Maturing a nanobody against a bacterial CRM domain-containing protein

A binder for this target has to solve a mixed chemical problem. The surface it must cover offers a little nonpolar area, set among acidic side chains, a few lysines and several small polar groups. A greasy side chain can gain by covering the nonpolar part, but it may strand a polar neighbor. A charged one may find a partner or a repulsion a short distance away. The target is a CRM domain-containing protein from bacteria; CRM domains are best known for binding RNA. The binder is a nanobody, a single antibody domain that reaches its target mainly through three loops, CDR1, CDR2 and CDR3. Every structure and every outcome below was computed by a model that scores the interface, and none was measured.

Target sequence: MPLTPKQKQTLKAQAHALHPIVLIGNNGFTDNVKKEIETGLEAHELIKIRMQQTDRESRKETFKMICDTVHAEAIQLVGKVGILYRESARKNKVKK

Starting nanobody sequence: EVQLVESGGGLVQAGGSLRLSCVASGITVSDHTMAWYRQPPGNERDWVATIIDGSTYYADSVKGRFTVSRDNAKNTLYLQMNSLEPEDTATYYCWDGNNAIWGQGTLVTVSS

In silico complex, binder last:
């Protein structure tokens, strides 16, 4: 279900204090990176990643592909830091 | 210089099939993360499929109907599209995720 603009703004505010949990190196979006991102989304729903690519357009396109491939909402991309969100069935069921 | 050239688009009846090709030069397709996107008329570009190290991932709207694959000898990425629906009408683009480069696109029109 797509997020409304208001929902995205709330998530941006929540993400302010987060630290990147996945680093995207010079090899780009590899299968190992995808698995790390999947694990992070299932555990936390809202995660921050850092991309080492120096070219701005390359980072923008890579971030889009990552979000599309893992079925996550692209919340924000600022500089080398991307914020993405995906609801987690595991987190929704646990600790309520 | 990296070039991606799509072909295989055309007019097809609903329920039909098409196979799209993306011939690459300047890269080795099997060494890169590659994707297919599509842009329906008057709409934003939508993700279709990604291939990473031989693993394939699909948008829910095409899962089970579309298959992405590669032929390393021809340095070519394929998209096999079956059970086509009018909603699949779009310009289809091949994308090299390592270099962030798009092809020029090939138009697929599915008529009812």
């Amino acid at each position: 279900m797509p997020l409304t603009p208001k929902q995205k703004q709330t998530l941006k505010a929540q993400a302010h204090a987060l630290h990147p949990i996945v680093l995207i190196g010079n090899n780009g979006f590899t299968d190992n990176v995808k698995k790390e991102i999947e694990t992070g989304l299932e555990a936390h729903e809202l995660i921050k990643i850092r991309m080492q690519q120096t070219d701005r357009e390359s980072r923008k396109e890579t971030f889009k592909m990552i979000c599309d491939t893992v079925h996550a909402e692209a919340i924000q991309l600022v500089g080398k830091v991307g914020i993405l969100y995906r609801e987690s069935a595991r987190k929704n069921k646990v600790k309520k | 210089e990296v070039q991606l050239v799509e072909s295989g688009g055309g007019l097809v009846q609903a329920g039909g099939s098409l196979r799209l090709s993306c011939v690459a030069s300047g890269i080795t397709v099997s060494d890169h993360t590659m994707a297919w996107y599509r842009q329906p008329p008057g709409n934003e570009r939508d993700w279709v499929a990604t291939i990473i190290d031989g693993s394939t991932y699909y948008a829910d709207s095409v899962k089970g109907r579309f298959t992405v694959s590669r032929d390393n000898a021809k340095n070519t990425l394929y998209l096999q599209m079956n059970s086509l629906e009018p909603e699949d009408t779009a310009t289809y683009y091949c994308w090299d995720g390592n270099n962030a480069i798009w092809g020029q696109g090939t138009l697929v029109t599915v008529s009812s």

Residues are numbered sequentially along each chain, not by an antibody scheme. On the target, Phe29 and Met65 supply nonpolar surface, Asp31, Glu61 and Asp68 supply negative charge, and Lys34 and Thr69 lie among them. In the starting model, the nanobody's Thr33 in CDR1 touched Phe29 and Met65. From CDR2, Thr50 met Thr69, Ile52 lay against Phe29, Asp31 and Lys34, and Tyr57 covered Lys34 and Thr69. From CDR3, Trp95 covered Glu61 and Met65, while Ala100 touched Ser58. Each design below was made from the best design so far and compared with it.

The first design carried one mutation in CDR1, T33F. It was computed to be far less favorable than the starting nanobody, which stayed the best design so far. Thr33 had hydrogen-bonded to the backbone of target Phe29 and rested on Met65; Phe33 could not be placed with confidence. Phenylalanine is larger and has no hydroxyl, which probably cost that hydrogen bond.

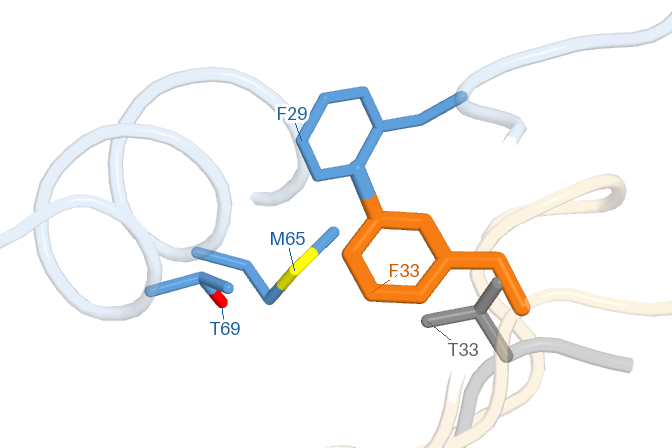
Close-up of T33F, with the old side chain in gray, the new one in orange and target residues Phe29, Met65 and Thr69 in blue. In every panel, a dashed line is a polar contact in that particular model; only those that persist from model to model count as bonds in the text.

The next design put a different nonpolar side chain at the same place, T33L. It was a much poorer predicted binder, and the starting nanobody was kept. The model gave Leu33 no reliable position against Phe29 or Met65. Like phenylalanine, leucine lacks the hydroxyl, so the same loss may apply.

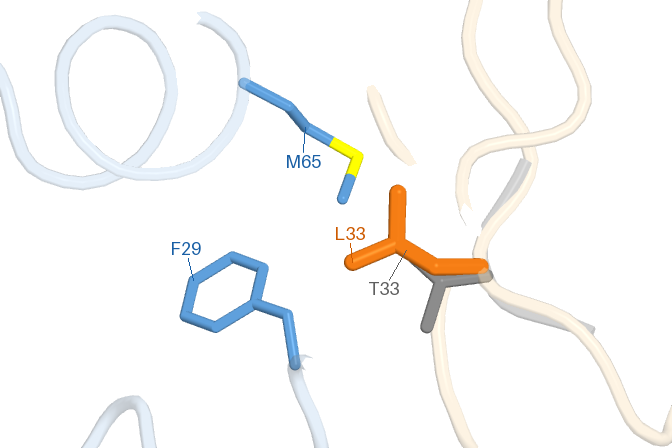
Close-up of T33L laid onto the earlier design's pose, with target residues Phe29 and Met65.

Three mutations came together in the following design: T33F in CDR1, with I52T and S55G in CDR2. It was expected to be a far weaker binder, and nothing was carried forward. Ile52 had covered Phe29, Asp31 and Lys34, whereas Ser55 had made no steady contact. None of the three new residues was placed reliably, so the contacts cannot divide the blame.

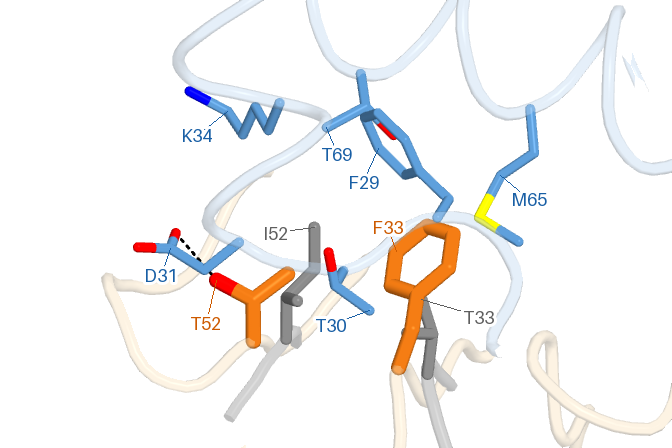
Close-up of T33F and I52T, with target residues Phe29, Thr30, Asp31, Lys34, Met65 and Thr69.

Another design combined T33S in CDR1, A59G in CDR2 and N99Q in CDR3. It was computed to be about as favorable as the starting nanobody, which remained the best design so far. Ser33 kept the hydrogen bond to the backbone of Phe29 but gave up the contact with Met65. Positions 59 and 99 had no steady target contact before or after. Serine retains threonine's hydroxyl, which may be why so little changed.

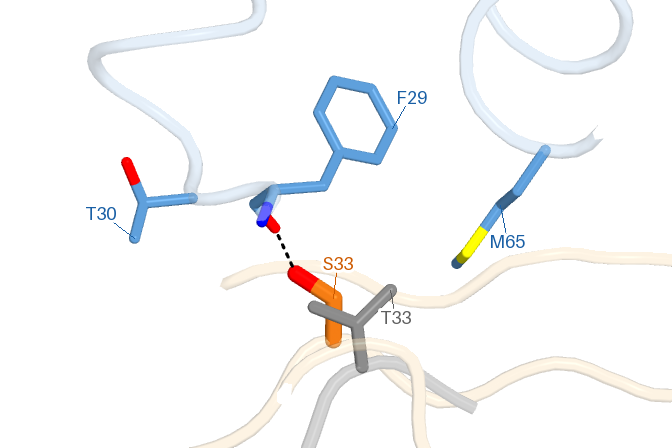
Close-up of T33S, with target residues Phe29, Thr30 and Met65.

Two CDR2 mutations, D53K and A59Y, made up the next design. It was a poorer predicted binder, by a plain margin, and was set aside. Asp53 had only grazed the target's Asp31, and Ala59 had no steady contact; neither replacement could be placed with confidence. This pair alone could not show which mutation did the harm.

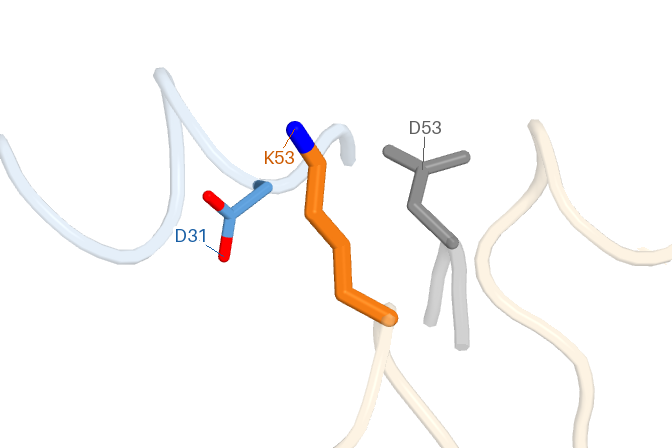
Close-up of D53K, from the design that also carried A59Y, with target residue Asp31.

D53K was then modelled by itself. It was expected to bind about as strongly as the starting nanobody, so again there was no change to carry forward. Lys53 now lay against Asp31, an opposite charge where there had been a like one, yet that brought no clear gain. Since lysine alone was neutral, the earlier loss points to A59Y, perhaps because tyrosine is much bulkier than alanine.

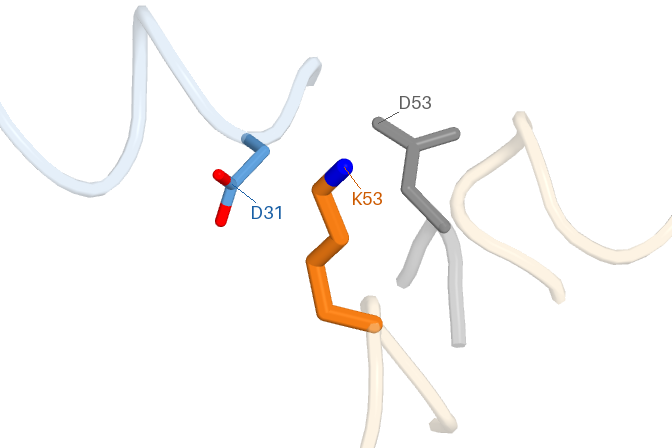
Close-up of D53K alone, with target residue Asp31.

The next design joined T33N in CDR1 with T50L and Y58R in CDR2. It was computed to be far less favorable, and the starting nanobody was retained. Thr50 had hydrogen-bonded to Thr69, and Tyr58 had lightly touched His71. All three new side chains lacked a reliable position. Leucine cannot replace threonine's hydrogen bond, which may have contributed, but the mutations were not separated.

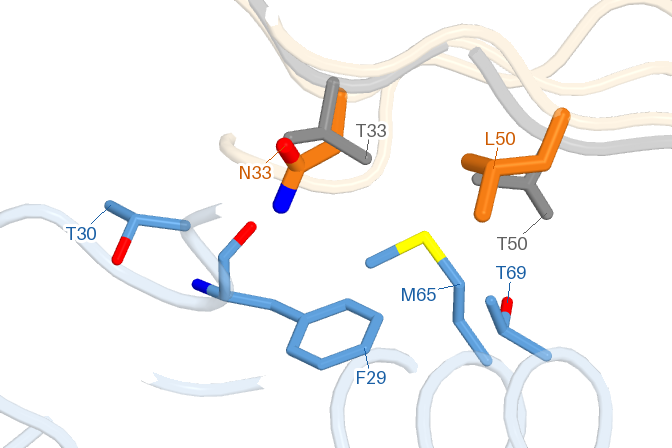
Close-up of T33N and T50L laid onto the earlier design's pose, with target residues Phe29, Thr30, Met65 and Thr69.

The same three positions were changed differently in T33R, T50S and Y58H. This too was a much poorer predicted binder and was not kept. Arg33, Ser50 and His58 were all left without a confident placement. Arginine is far larger than threonine and may not fit beside Phe29 and Met65, though the other two changes could also have mattered.

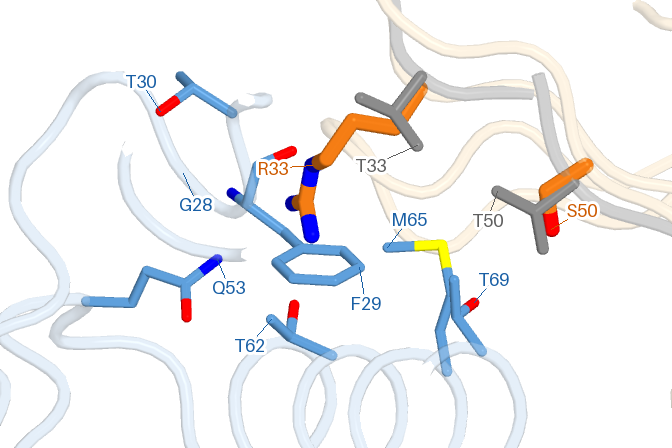
Close-up of T33R and T50S laid onto the earlier design's pose, with target residues Gly28, Phe29, Thr30, Gln53, Thr62, Met65 and Thr69.

A further design combined T33F in CDR1, I52T in CDR2 and A100N in CDR3. It was a better predicted binder than the starting nanobody and became the best design so far. Phe33 now covered Gly28, Phe29, Thr62 and Met65. Thr52 kept its contact with Phe29 and hydrogen-bonded to Asp31, while Asn100 reached Glu61 as well as Ser58. The aromatic ring probably suits the nonpolar surface here, but T33F alone had failed, so its benefit seems to depend on at least one of its partners.

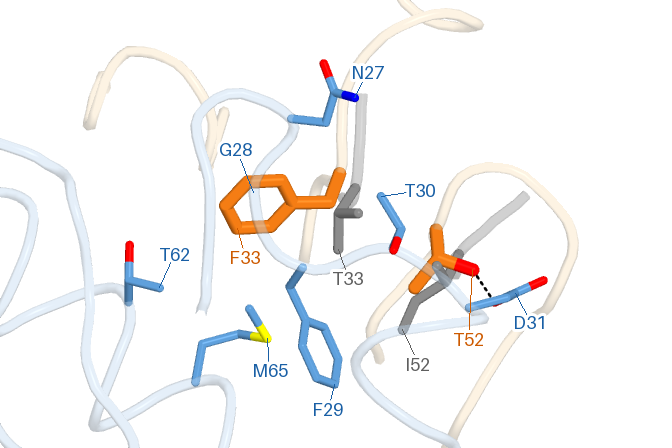
Close-up of T33F and I52T, with target residues Asn27, Gly28, Phe29, Thr30, Asp31, Thr62 and Met65.

From that design, a single CDR2 mutation was made, T56A. It was computed to be more favorable, and it was carried forward. Neither Thr56 nor Ala56 made a steady target contact, and two hydrogen bonds elsewhere, from Tyr37 to Asp68 and from the backbone of Gly54 to Asp31, were no longer seen. The contacts do not explain this gain.

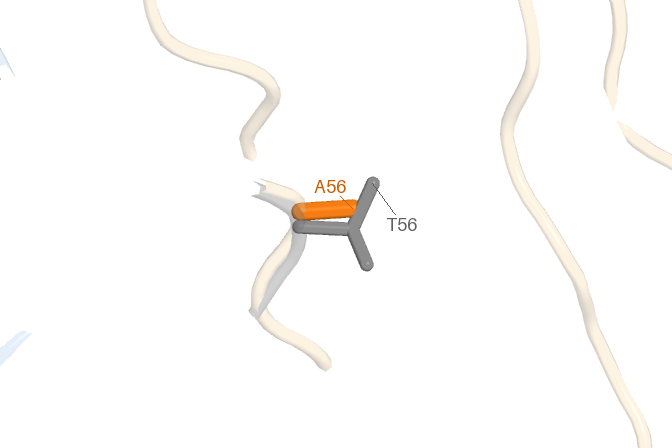
Close-up of T56A, where no target residue is close enough to be drawn.

Next came T50Y and D53Y in CDR2 with W95R in CDR3. The design was expected to be a far weaker binder, and the best design so far was unchanged. Thr50 had touched Phe29, Met65 and Thr69, Asp53 had rested on Thr30, and Trp95 had covered Glu61 and Met65. None of the replacements was confidently placed. Arginine could in principle attract Glu61, but it gives up tryptophan's broad aromatic surface, which may be one part of the loss.

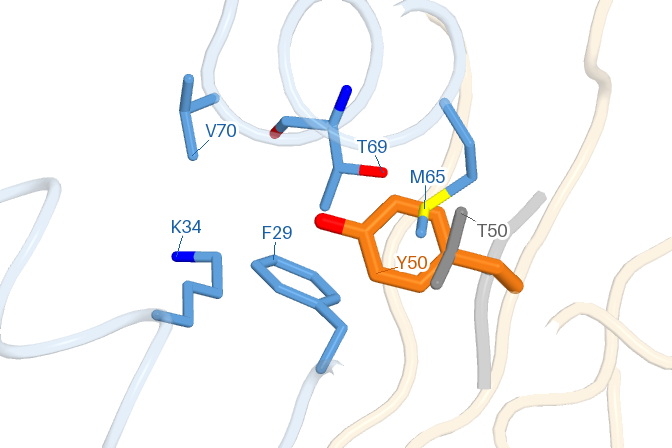
Close-up of T50Y laid onto the earlier design's pose, with target residues Phe29, Lys34, Met65, Thr69 and Val70.

Another triple design held T52F in CDR2 with W95T and N100H in CDR3. It was a much poorer predicted binder and was dropped. His100 gained hydrogen bonds to Glu61, Thr62 and the backbone of Ser58, but Thr95 only grazed Met65, and the pose shifted so that Phe33 left Met65. Threonine is much smaller than tryptophan, so lost nonpolar cover may have outweighed the new polar contacts.

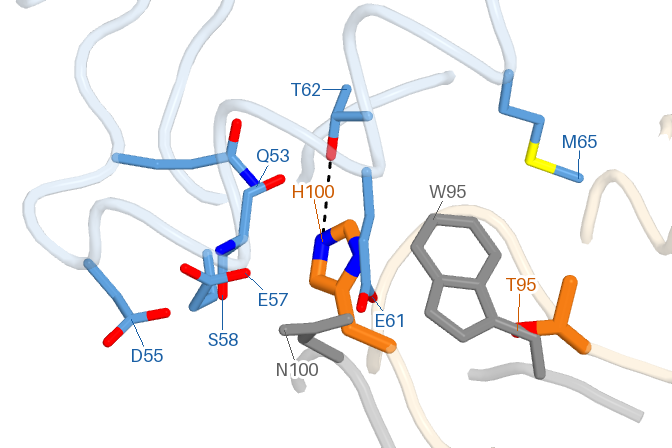
Close-up of W95T and N100H, with target residues Gln53, Asp55, Glu57, Ser58, Glu61, Thr62 and Met65.

One CDR2 mutation, S55G, was then modelled alone. It was computed to be far less favorable, so Ser55 stayed. In the best design so far, Ser55 hydrogen-bonded to Asp31 through both its side chain and its backbone; Gly55 had no reliable position. Glycine has no side chain to offer Asp31, which probably accounts for part of the loss.

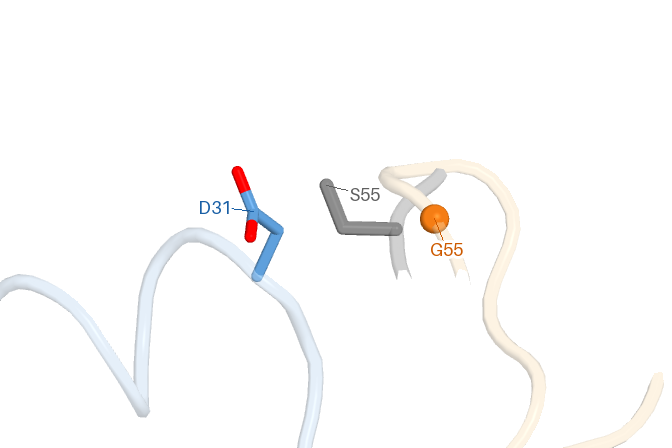
Close-up of S55G, with target residue Asp31.

The following design carried F33T, T52I and N100H, one mutation in each CDR. It was expected to be a far weaker binder and was not carried forward. Thr33 recovered its hydrogen bond to the backbone of Phe29, and Ile52 covered Phe29, Thr30, Asp31 and Lys34, but Ser55 lost its side-chain hydrogen bond to Asp31. Isoleucine cannot hydrogen-bond to Asp31 as threonine did, a possible cost among several.

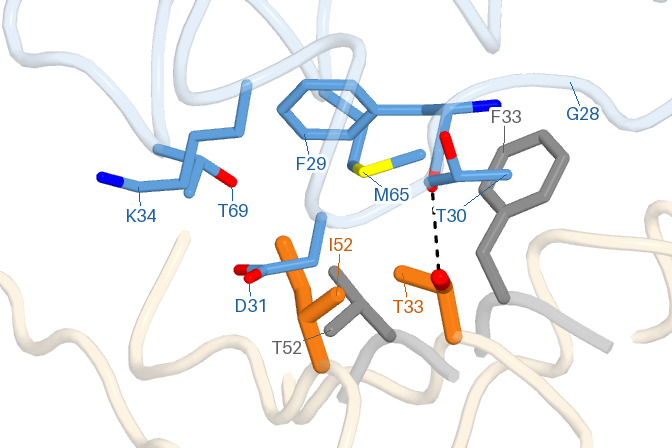
Close-up of F33T and T52I, with target residues Gly28, Phe29, Thr30, Asp31, Lys34, Met65 and Thr69.

F33T was next tested without companions. It was a poorer predicted binder, though by less than the triple design, and Phe33 was retained. Thr33 hydrogen-bonded to the backbone of Phe29 but no longer covered Gly28, Thr62 or Met65. In this context, the lost aromatic surface probably mattered more than the regained hydrogen bond.

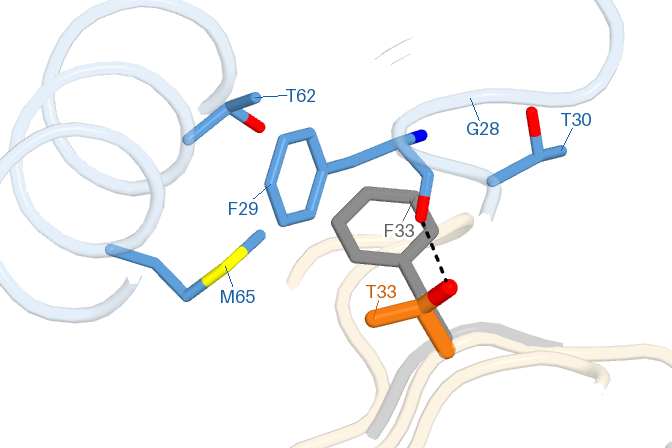
Close-up of F33T, with target residues Gly28, Phe29, Thr30, Thr62 and Met65.

T52M and D53Y in CDR2 were combined with W95H in CDR3. The design was computed to be far less favorable and was set aside. Thr52 had touched Phe29 and Thr30 and hydrogen-bonded to Asp31; none of the three new residues was placed with confidence. Histidine is smaller than tryptophan and may cover Met65 less well, but the three effects cannot be told apart.

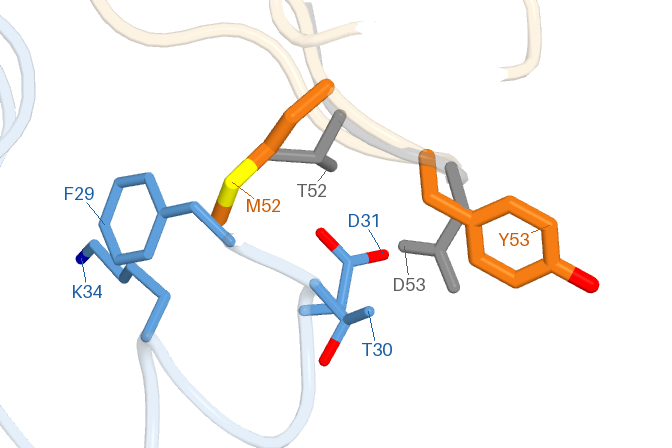
Close-up of T52M and D53Y, with target residues Phe29, Thr30, Asp31 and Lys34.

Two CDR2 mutations, T50A and Y57F, formed another design. It was a better predicted binder and became the best design so far. Ala50 kept only Met65, giving up the hydrogen bond to Thr69, and Phe57 exchanged a hydrogen bond to Asp31 for contact with Phe29 and Thr30, while still covering Lys34. The pose shifted, and framework residue Tyr37 gained contacts with Glu61 and Met65. Added nonpolar contact with Phe29 may have helped, but the two mutations were not separated.

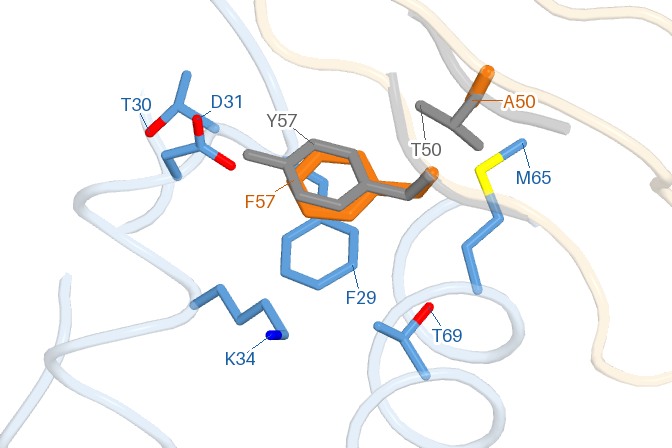
Close-up of T50A and Y57F, with the old binder laid onto the new pose and target residues Phe29, Thr30, Asp31, Lys34, Met65 and Thr69.

A design with A50T, S55E and F57Y, all in CDR2, was compared with that one. It was expected to be a weaker binder, by a plain margin, and was not kept. Thr50 and Tyr57 regained their hydrogen bonds to Thr69 and Asp31, but Tyr37 lost Glu61 and Met65. Glu55 still touched Asp31 without hydrogen-bonding to it. Two like charges there probably repel, although undoing the previous pair of mutations may account for some or all of the loss.

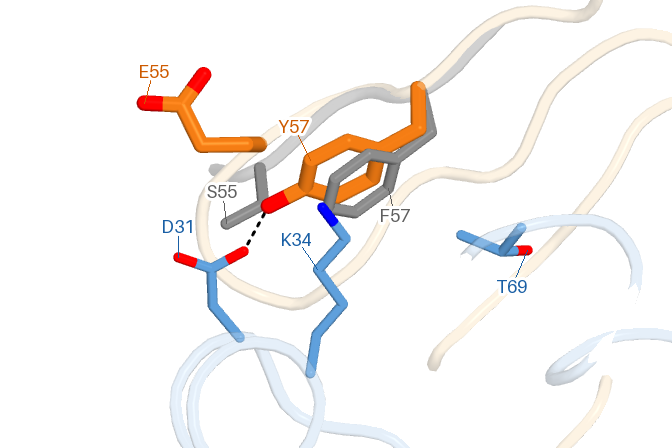
Close-up of S55E and F57Y, with the old binder laid onto the new pose and target residues Asp31, Lys34 and Thr69.

The overall best was therefore the design that introduced T50A and Y57F. With T33F, I52T, T56A and A100N already in place, it was computed to be far more favorable than the starting nanobody.

Final nanobody sequence: EVQLVESGGGLVQAGGSLRLSCVASGITVSDHFMAWYRQPPGNERDWVAAITDGSAFYADSVKGRFTVSRDNAKNTLYLQMNSLEPEDTATYYCWDGNNNIWGQGTLVTVSS

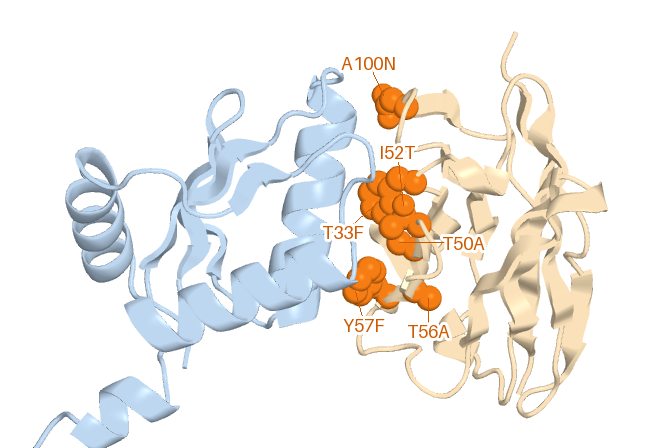
The whole final complex, with the target in pale blue, the nanobody in pale orange and the side chains that differ from the start as orange spheres.

For this target, the predictions favor a binder with aromatic cover over Phe29 and Met65 and small polar groups facing Asp31. Position 33 carries much of the first task. Phenylalanine was favored there only alongside other changes; on the starting nanobody, threonine or serine was the safer choice. Trp95 covers Met65 and Glu61, and every design that replaced it was much poorer, though always with other mutations present.

Toward Asp31, Ser55 has the clearest support, since glycine alone was costly; glutamate there is best avoided, with less certainty. Threonine at position 52 also looks suitable, while the larger nonpolar residues that replaced it appeared only in losing combinations. Alanine at 50 with phenylalanine at 57 was favored as a pair, and neither can claim the credit alone. Asparagine at 100 belonged to a winning combination, whereas histidine appeared only in losing ones.

Bulk at position 59 is probably worth avoiding, and a lysine at 53 offered no clear gain despite facing an acid. Alanine at 56 helped for reasons the contacts do not show. Two broader lessons follow: a mutation that fails alone may succeed with the right partners, and more hydrogen bonds do not by themselves make a better predicted binder.